# Mutating a helical minibinder against the fimbrial subunit SMF-1

The binder covered a surface of loops and adjoining strands on SMF-1, a major fimbrial subunit from Pseudomonadota. This surface mixed acidic and small polar side chains with exposed aromatic rings. No binding was measured, and every structure and outcome described here was computed.

Target sequence: MKKTLLTAALAIAGLASFASAHAADGTIEFTGNITANTCSINGGNGGENFTVALPTVSTKALETAGSTAGRTPFKIALNGCTTDQPVSVHFEGGPTVSQETGRLTVDAGGATKVELGLLNDSFGEIKAGAAIGQQNSQTVNLANGKADLDYFVEYHSLGGATAGAANSRVQYSISYQ

Starting binder, 63 residues in three helices: DINYREVLLAAGKSPEEIEEFRAENKREAARVLAELGGPDSEAVAEEFRRRLRELLARWVARP

Predicted starting complex, target first:
Amino acid sequence: MKKTLLTAALAIAGLASFASAHAADGTIEFTGNITANTCSINGGNGGENFTVALPTVSTKALETAGSTAGRTPFKIALNGCTTDQPVSVHFEGGPTVSQETGRLTVDAGGATKVELGLLNDSFGEIKAGAAIGQQNSQTVNLANGKADLDYFVEYHSLGGATAGAANSRVQYSISYQ
Amino acid sequence: DINYREVLLAAGKSPEEIEEFRAENKREAARVLAELGGPDSEAVAEEFRRRLRELLARWVARP
């Protein structure tokens, strides 16, 4: 009696342990690459940090949602790169980047109902903060350790933009392919 | 919406040819902004896209 009951209990416990011993629900695979390539940006000496001044525009130019104004070119110039390869600018997400629109939010206390839109060198809209390959940032080939990455910034109305300062910022990095 | 780099790569263009295209496209963007003047508008964007398509067609056709 005692021997038979103990044997059955151990068998049930053993089967339960065996059934769950190696159950994995799935595999996450992480892939990445680290490059030794380095570049100077905008001639170095702090030139990687720069200001783009947009023109002053009237609120009438930004009255309708989706209207744009003040399109202004800017450049990220790469020099002295150690290896020629395809590159793009990656516009980092952060507190000044709208997750919904991918545009830059304007600082509080200034203009309202307006954002800053980034454009690629074909006037295509950039989604700042989107994943690599999903921002619509153009790819450029480095040649002789150099590349010019040309962009635009503009006011983008959310409808009924108000007057005021329209300042913002974005962090960026160079995406090496 | 126009990815000129993908178009030119598919047409067998070299990195040097693509950079030459980019230089001309940059000049064309500057011309469009200067010629049409005033605030940026759908008309500016449409005109630049039209010129970009024409420029692409010429580059694709080059031997």

A script chose the mutations. Each step was built on the running best, initially the starting design, and compared with it.

## The Asp121 loop and its surroundings

Step 1 introduced I2V near the binder's amino terminus, where Ile2 grazed the target's Ser122. The calculation strongly disfavored it, and no reliable complex emerged. So faint a contact did not explain the effect of losing one methyl group.

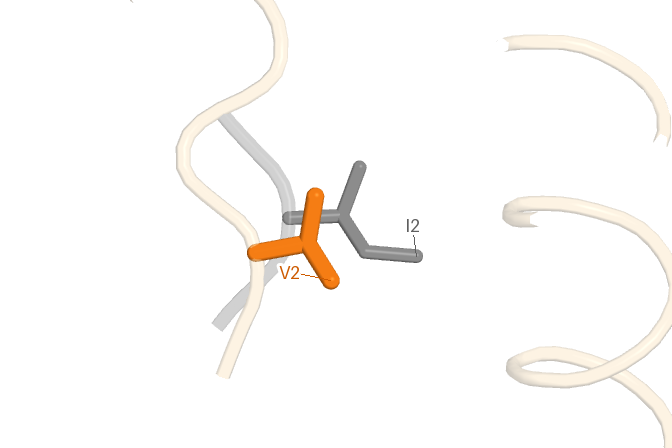
I2V, with no target residue near enough to draw; close-ups show the old side chain in gray, the new one in orange and target residues in blue. The close-ups each come from a single predicted structure, whose polar contacts are dashed; the text follows the consensus of the predictions, so the two can differ.

In step 2, E19W replaced a glutamate of the second helix that lightly touched the target's Val140 and Asn141. Predicted affinity decreased sharply, and the binder could not be placed with confidence. This edge of the site may have preferred a polar side chain to a large indole.

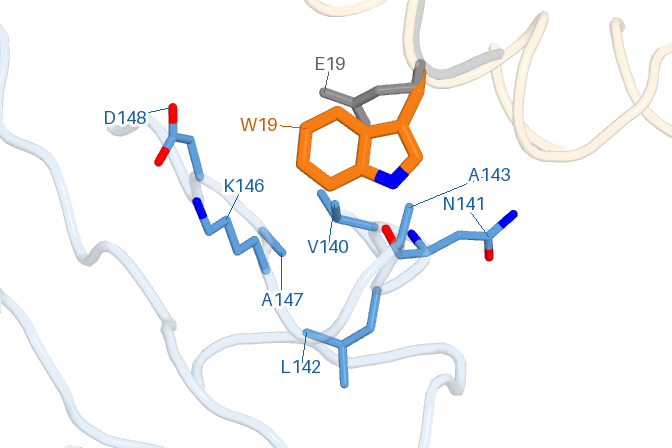
E19W overlaid on the earlier pose, near target Val140, Asn141 and Asp148.

Step 3 made Y4L in the first helix, where Tyr4 lay against the target's Asp121 and hydrogen-bonded to it. The variant badly underperformed in silico and had no dependable pose. Leucine offers neither a hydroxyl nor a flat ring, and losing these probably mattered.

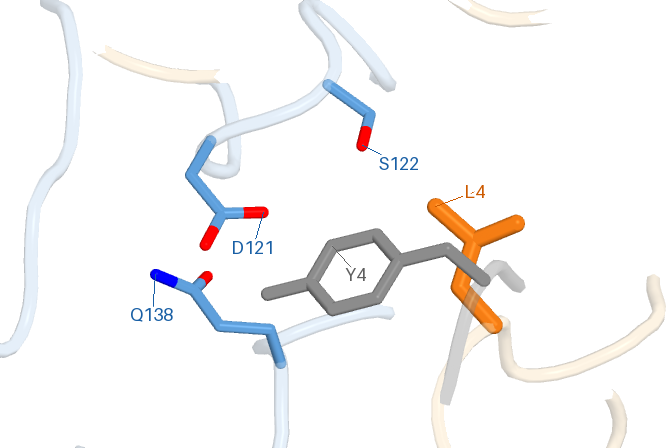
Y4L overlaid on the earlier pose, with target Asp121, Ser122 and Gln138.

The mutation in step 4 was R22I. Arg22, in the second helix, formed salt bridges with the target's Asp121 and Asp150, rested on Val140 and hydrogen-bonded to the backbone of Asp148. The modelled interface deteriorated severely, leaving no credible arrangement. A short hydrocarbon presumably could not replace a long, positively charged hydrogen-bond donor among these aspartates.

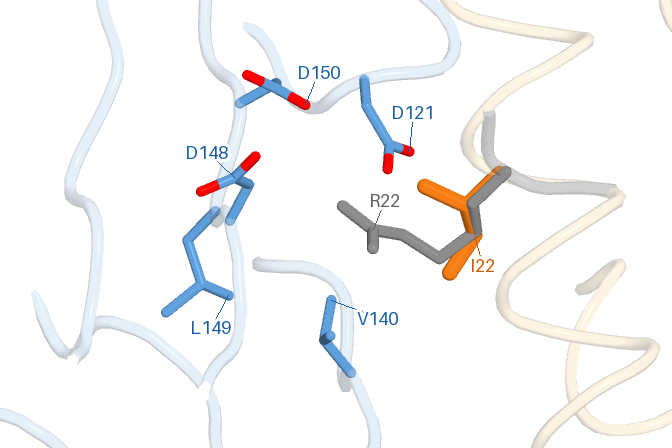
R22I overlaid on the earlier pose, with target Asp121, Val140, Asp148 and Asp150.

Step 5 placed D40L in the loop between the second and third helices, where Asp40 had no persistent target contact. Predicted affinity fell steeply, and the pose became uncertain. The contacts gave no explanation, although aspartate often stabilizes turns and the starts of helices.

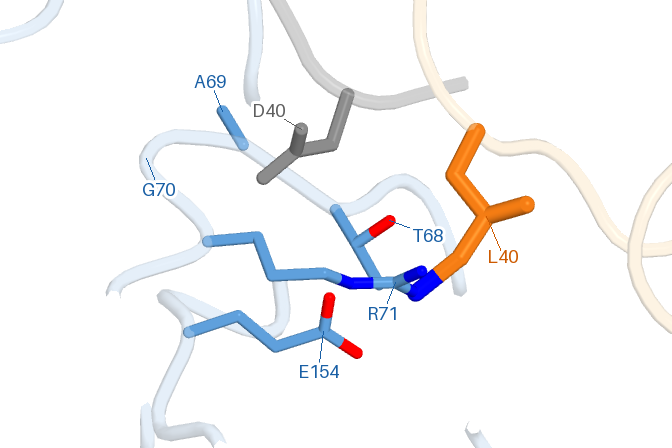
D40L near target Ala69, Gly70 and Arg71.

Step 6 combined D40W, at the same loop position, with V44M in the third helix, where Val44 brushed the target's Phe123. The pair was heavily disfavored by the calculation and yielded no trustworthy complex. Removing Asp40 might have sufficed, as in step 5, but the two effects could not be separated.

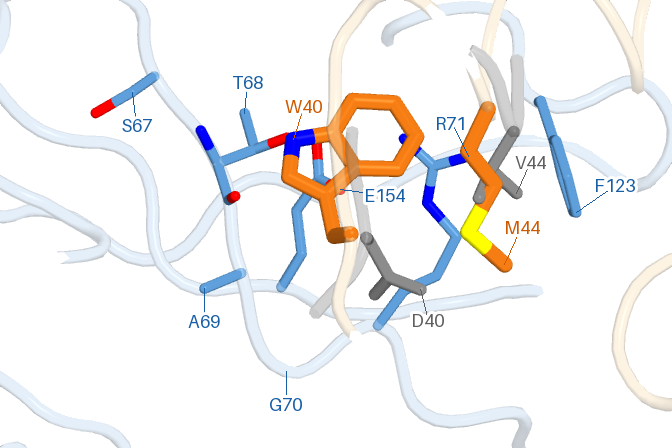
D40W and V44M overlaid on the earlier pose, with target Gly70, Arg71 and Phe123.

With I2L, step 7 returned to the isoleucine that skimmed the target's Ser122. This variant also performed far worse in silico, with no well-defined placement. Since both valine and leucine had fared poorly, isoleucine's exact shape may have mattered within the binder; its target contact explained neither result.

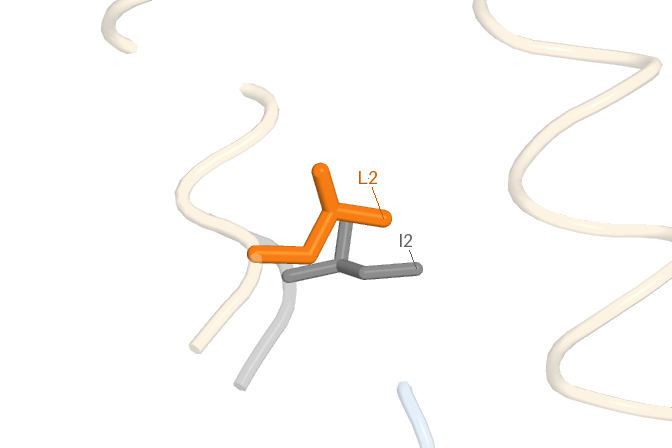
I2L overlaid on the earlier pose, with no target residue near enough to draw.

Step 8 introduced K26V in the second helix. Lys26 packed against the target's Asp150 and formed a salt bridge with it, but also lay near the like-charged Lys75. Predicted affinity decreased greatly, and no convincing pose remained. Losing the salt bridge probably outweighed any relief of repulsion, and valine is also a poorer helix former.

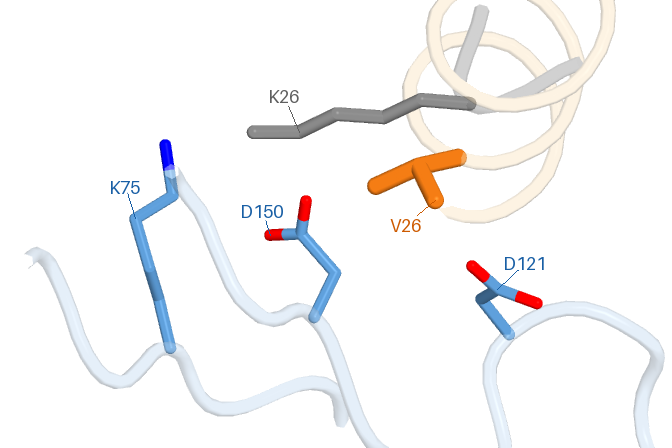
K26V with target Lys75, Asp121 and Asp150.

Step 9 paired D1V with L33E. The terminal Asp1 scarcely reached the target's Gly124, whereas Leu33, in the second helix, lay on Phe123 and Phe152. The calculation strongly disfavored the pair and found no reliable binding geometry. A carboxylate against aromatic rings was a plausible cause, though neither mutation was tested alone. The starting design remained the running best.

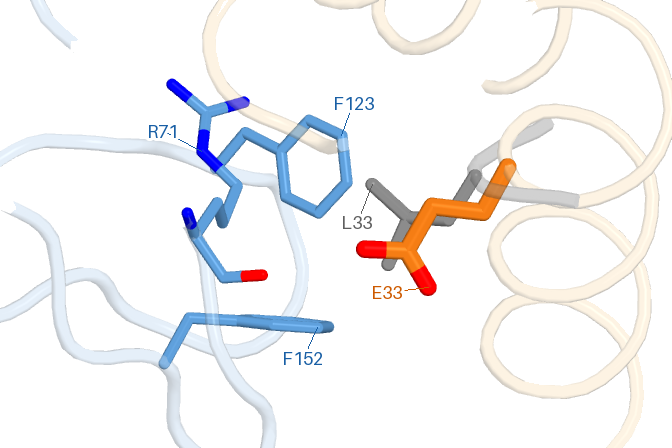
L33E overlaid on the earlier pose, with target Arg71, Phe123 and Phe152.

## Ser122 and the aromatic patch

In step 10, L52I altered a leucine of the third helix that rested on the target's Ser122. Predicted affinity increased, and the variant became the running best. Ile52 packed on the same serine, so the contacts did not explain the gain; branching nearer the backbone may have given a closer fit.

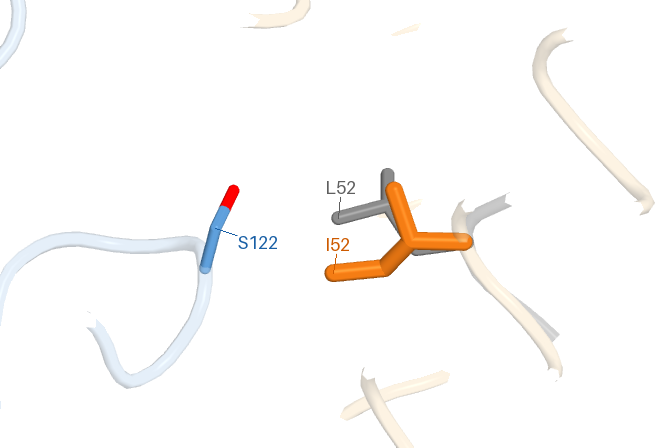
L52I beside target Ser122.

Step 11 made A29R in the second helix, where Ala29 packed on the target's Phe123. The modelled interface improved, and the mutation was carried forward. Arg29 lay across Phe123 and Phe152, hydrogen-bonded to the backbone of Asp121 and formed a salt bridge with Asp150. Arginine probably suited this spot because its long stem could cover the rings while its charged tip reached polar partners.

Elsewhere in the binder, Arg22 lost its bridge to Asp150, Asn25 lost its bond to the Asp121 backbone, and Lys26 no longer sat close to Lys75. Pro15, through its backbone, and Glu19 gained hydrogen bonds to the target's Asn141.

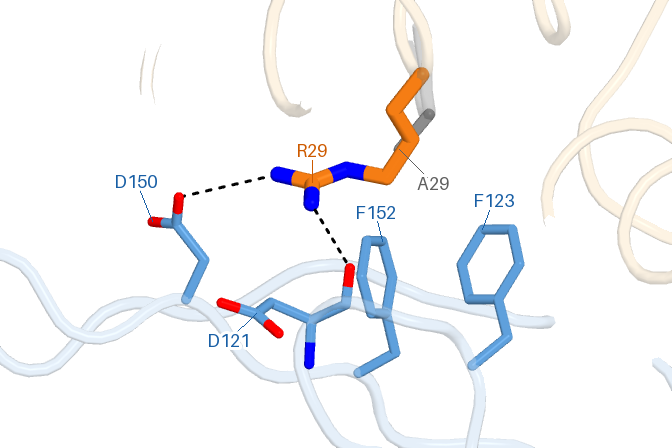
A29R with target Asp121, Phe123, Asp150 and Phe152.

## The flanks at Arg71 and Asn141

Step 12 introduced P39D in the binder's loop, where Pro39 just touched the target's Arg71. Predicted affinity was essentially unchanged, and the mutation was not retained. Asp39 made no lasting contact despite the nearby positive charge. The binder's Asp40 lost the hydrogen bonds it had by then formed to the backbone of Gly70 and Arg71, while the Ser41 backbone gained one to Arg71, perhaps in compensation.

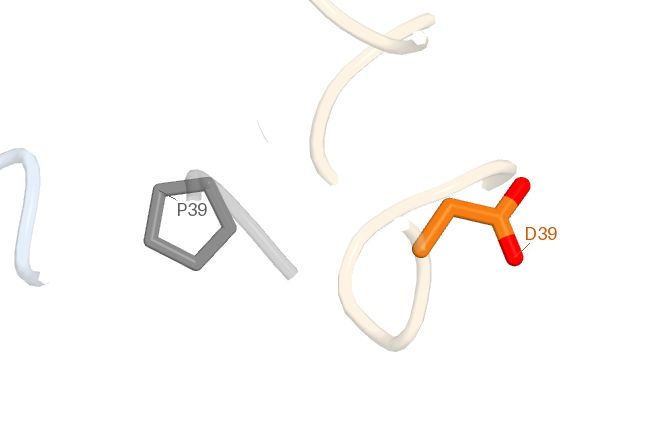
P39D, with the old binder overlaid on the new pose and no target residue near enough to draw.

Step 13 combined R22E with A45L. Arg22 still engaged the target's Asp121, Val140 and Asp148 backbone, and Ala45, in the third helix, packed on Phe123. The variant underperformed by a wide margin in silico and lacked a dependable pose. Charge reversal beside Asp121 was a likely cause, consistent with step 4, but the larger Leu45 might also have crowded Phe123.

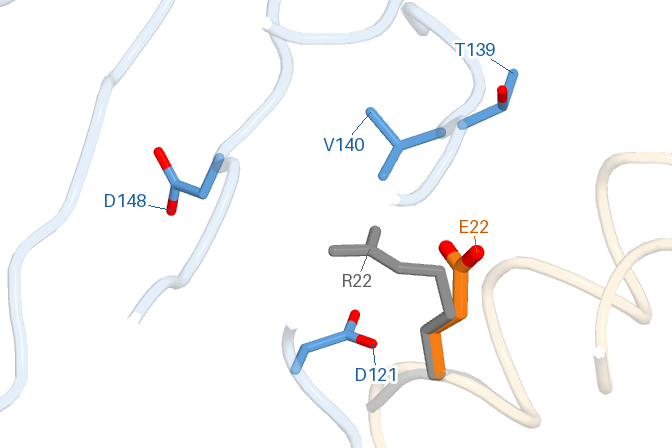
R22E overlaid on the earlier pose, with target Asp121, Thr139, Val140 and Asp148.

Step 14 brought together R5F and L33M. Arg5, in the first helix, packed on the target's Thr139 and hydrogen-bonded to Asn141, while Leu33 no longer held a steady contact. The calculation favored the pair, which entered the running best. Phe5 spread over Pro86, Thr139, Val140 and Asn141, whereas Met33 only grazed Phe123. The binder's Asp40 gained packing on Arg71, and Val44 on Phe123, although Asn141 lost hydrogen bonds from Pro15 and Glu19. Broader coverage by the aromatic ring may have helped, but neither mutation could be credited separately.

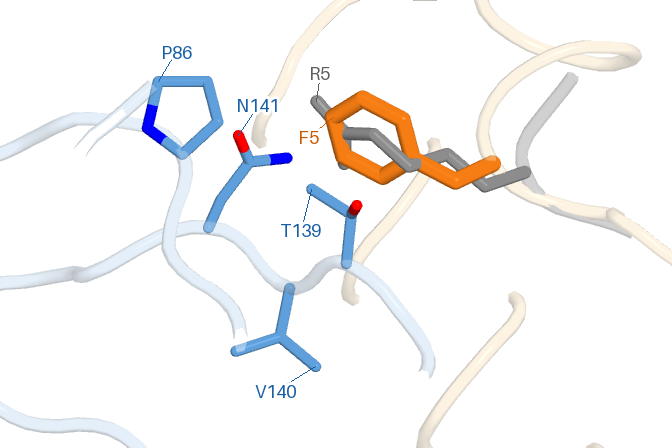
R5F with target Pro86, Thr139, Val140 and Asn141.

In step 15, L36H changed a leucine late in the second helix that had no sustained target contact. The variant outperformed the running best in silico and replaced it. His36 likewise made no steady contact, but the binder's Met33 now packed on the target's Phe152. The benefit was therefore probably indirect, perhaps through a shift at the end of the helix.

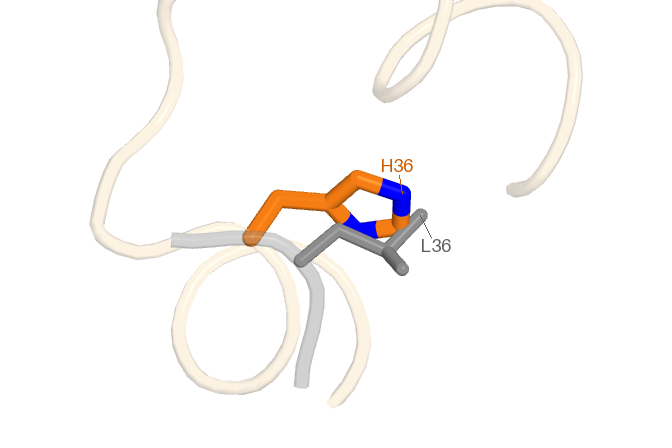
L36H, with no target residue near enough to draw.

Step 16 applied P39D and D40E together. By now Pro39 packed on the target's Arg71 and Phe152, and its backbone hydrogen-bonded to Arg71; Asp40 packed on Ala69 and Arg71 and bonded to the Gly70 backbone. The modelled interface deteriorated, and the pair was discarded. Glu40 packed on Gly70 and Arg71 and bonded to the backbone of both, but Asp39 had no stable partner. The binder also lost Met33's packing on Phe152, Val44's on Phe123 and Ser41's backbone bond to Arg71, suggesting that the loop and adjoining helices were less well seated.

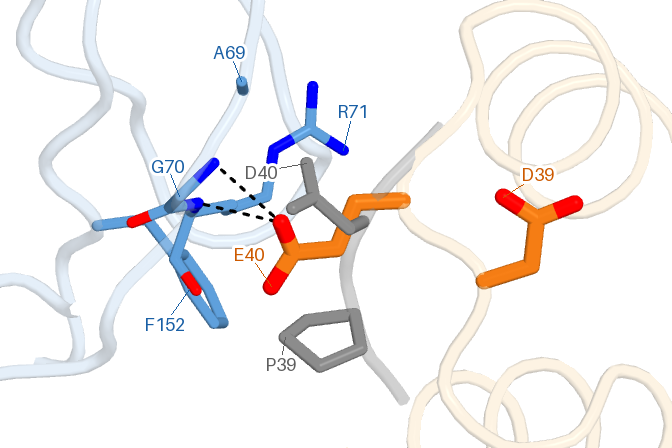
P39D and D40E with target Ala69, Gly70, Arg71 and Phe152.

Step 17 made E19L, replacing a glutamate that now lay against the target's Asn141 and hydrogen-bonded to its backbone. Predicted affinity decreased sharply, and the running best stood. Leu19 packed on Asn141 and Ala143 but could not supply the hydrogen bond. The binder's Tyr4 lost its packing on Asp121, and Phe5 on Val140 and Asn141, despite added salt bridges from Arg22 to Asp150 and Lys26 to Asp148. Together with E19W, this suggested that a polar residue here helped to position the first helix.

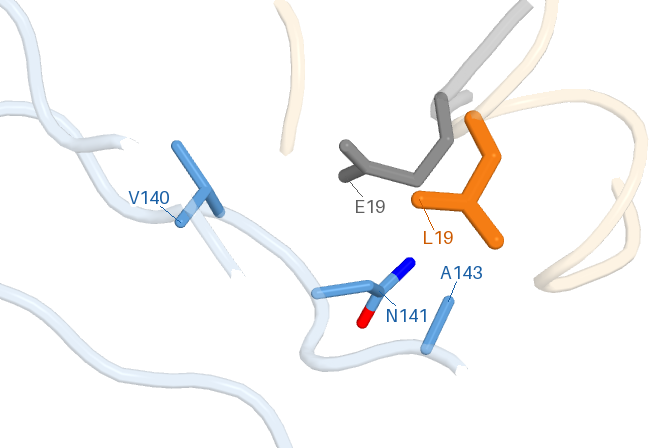
E19L with target Val140, Asn141 and Ala143.

Step 18 tested D40E alone, at the aspartate that touched the target's Ala69, Arg71 and Gly70 backbone. It was disfavored by the calculation and was not kept. Glu40 preserved the bond to Gly70 and packed on that residue, but lost the packing on Ala69 and Arg71, while the binder's Ser41 lost its backbone bond to Arg71. Because the charge was conserved, aspartate's short reach appeared to matter, in keeping with the other replacements here. This mutation might also have accounted for the decline in step 16.

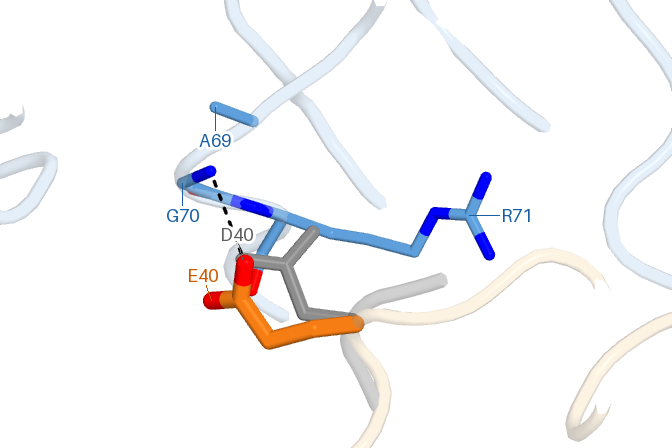
D40E with target Ala69, Gly70 and Arg71.

## The interface as a whole

The best design came from step 15 and carried R5F, A29R, L33M, L36H and L52I. It far outperformed the starting design in silico, and its interface was predicted with confidence.

Final binder sequence: DINYFEVLLAAGKSPEEIEEFRAENKRERARVMAEHGGPDSEAVAEEFRRRIRELLARWVARP

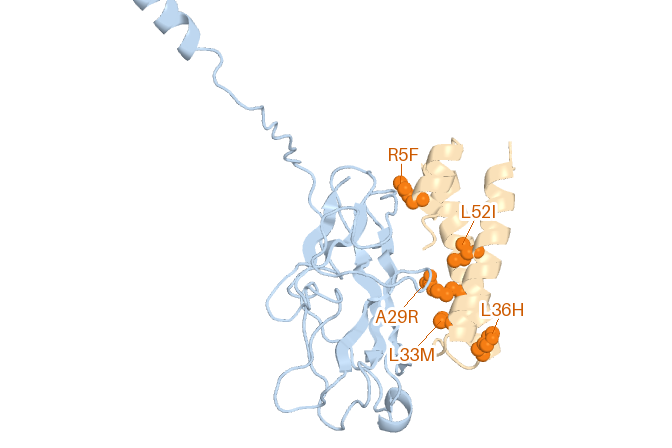
The final complex, with the target in pale blue, the binder in pale orange and side chains that differ from the start as orange spheres.

The predictions favored a binder that met the target's Asp121 and Asp150 with long basic side chains, namely Arg22, Lys26 and Arg29, supported by Tyr4's hydrogen bond to Asp121. Arg29 also linked this acidic region to the aromatic patch of Phe123 and Phe152. Nonpolar side chains covered that patch and the neighboring Ser122: Met33, Pro39, Val44, Ala45, Phe48 and Ile52, with Arg49 bonding to the Phe123 backbone.

On one flank, the models favored a polar Glu19 against the target's Asn141, and they accommodated an aromatic Phe5 over Pro86 and Thr139 to Asn141, although it arrived together with Met33. On the other, they favored a short Asp40 in the loop facing Ala69 to Arg71, with His36 nearby making no steady contact of its own.

The calculations argued against nonpolar replacements at binder positions 19, 22, 26 and 40, against leucine for Tyr4, and against lengthening Asp40 or exchanging Ile2 for valine or leucine. Acidic residues at positions 22 and 33 also appeared best avoided, although that evidence came only from paired mutations.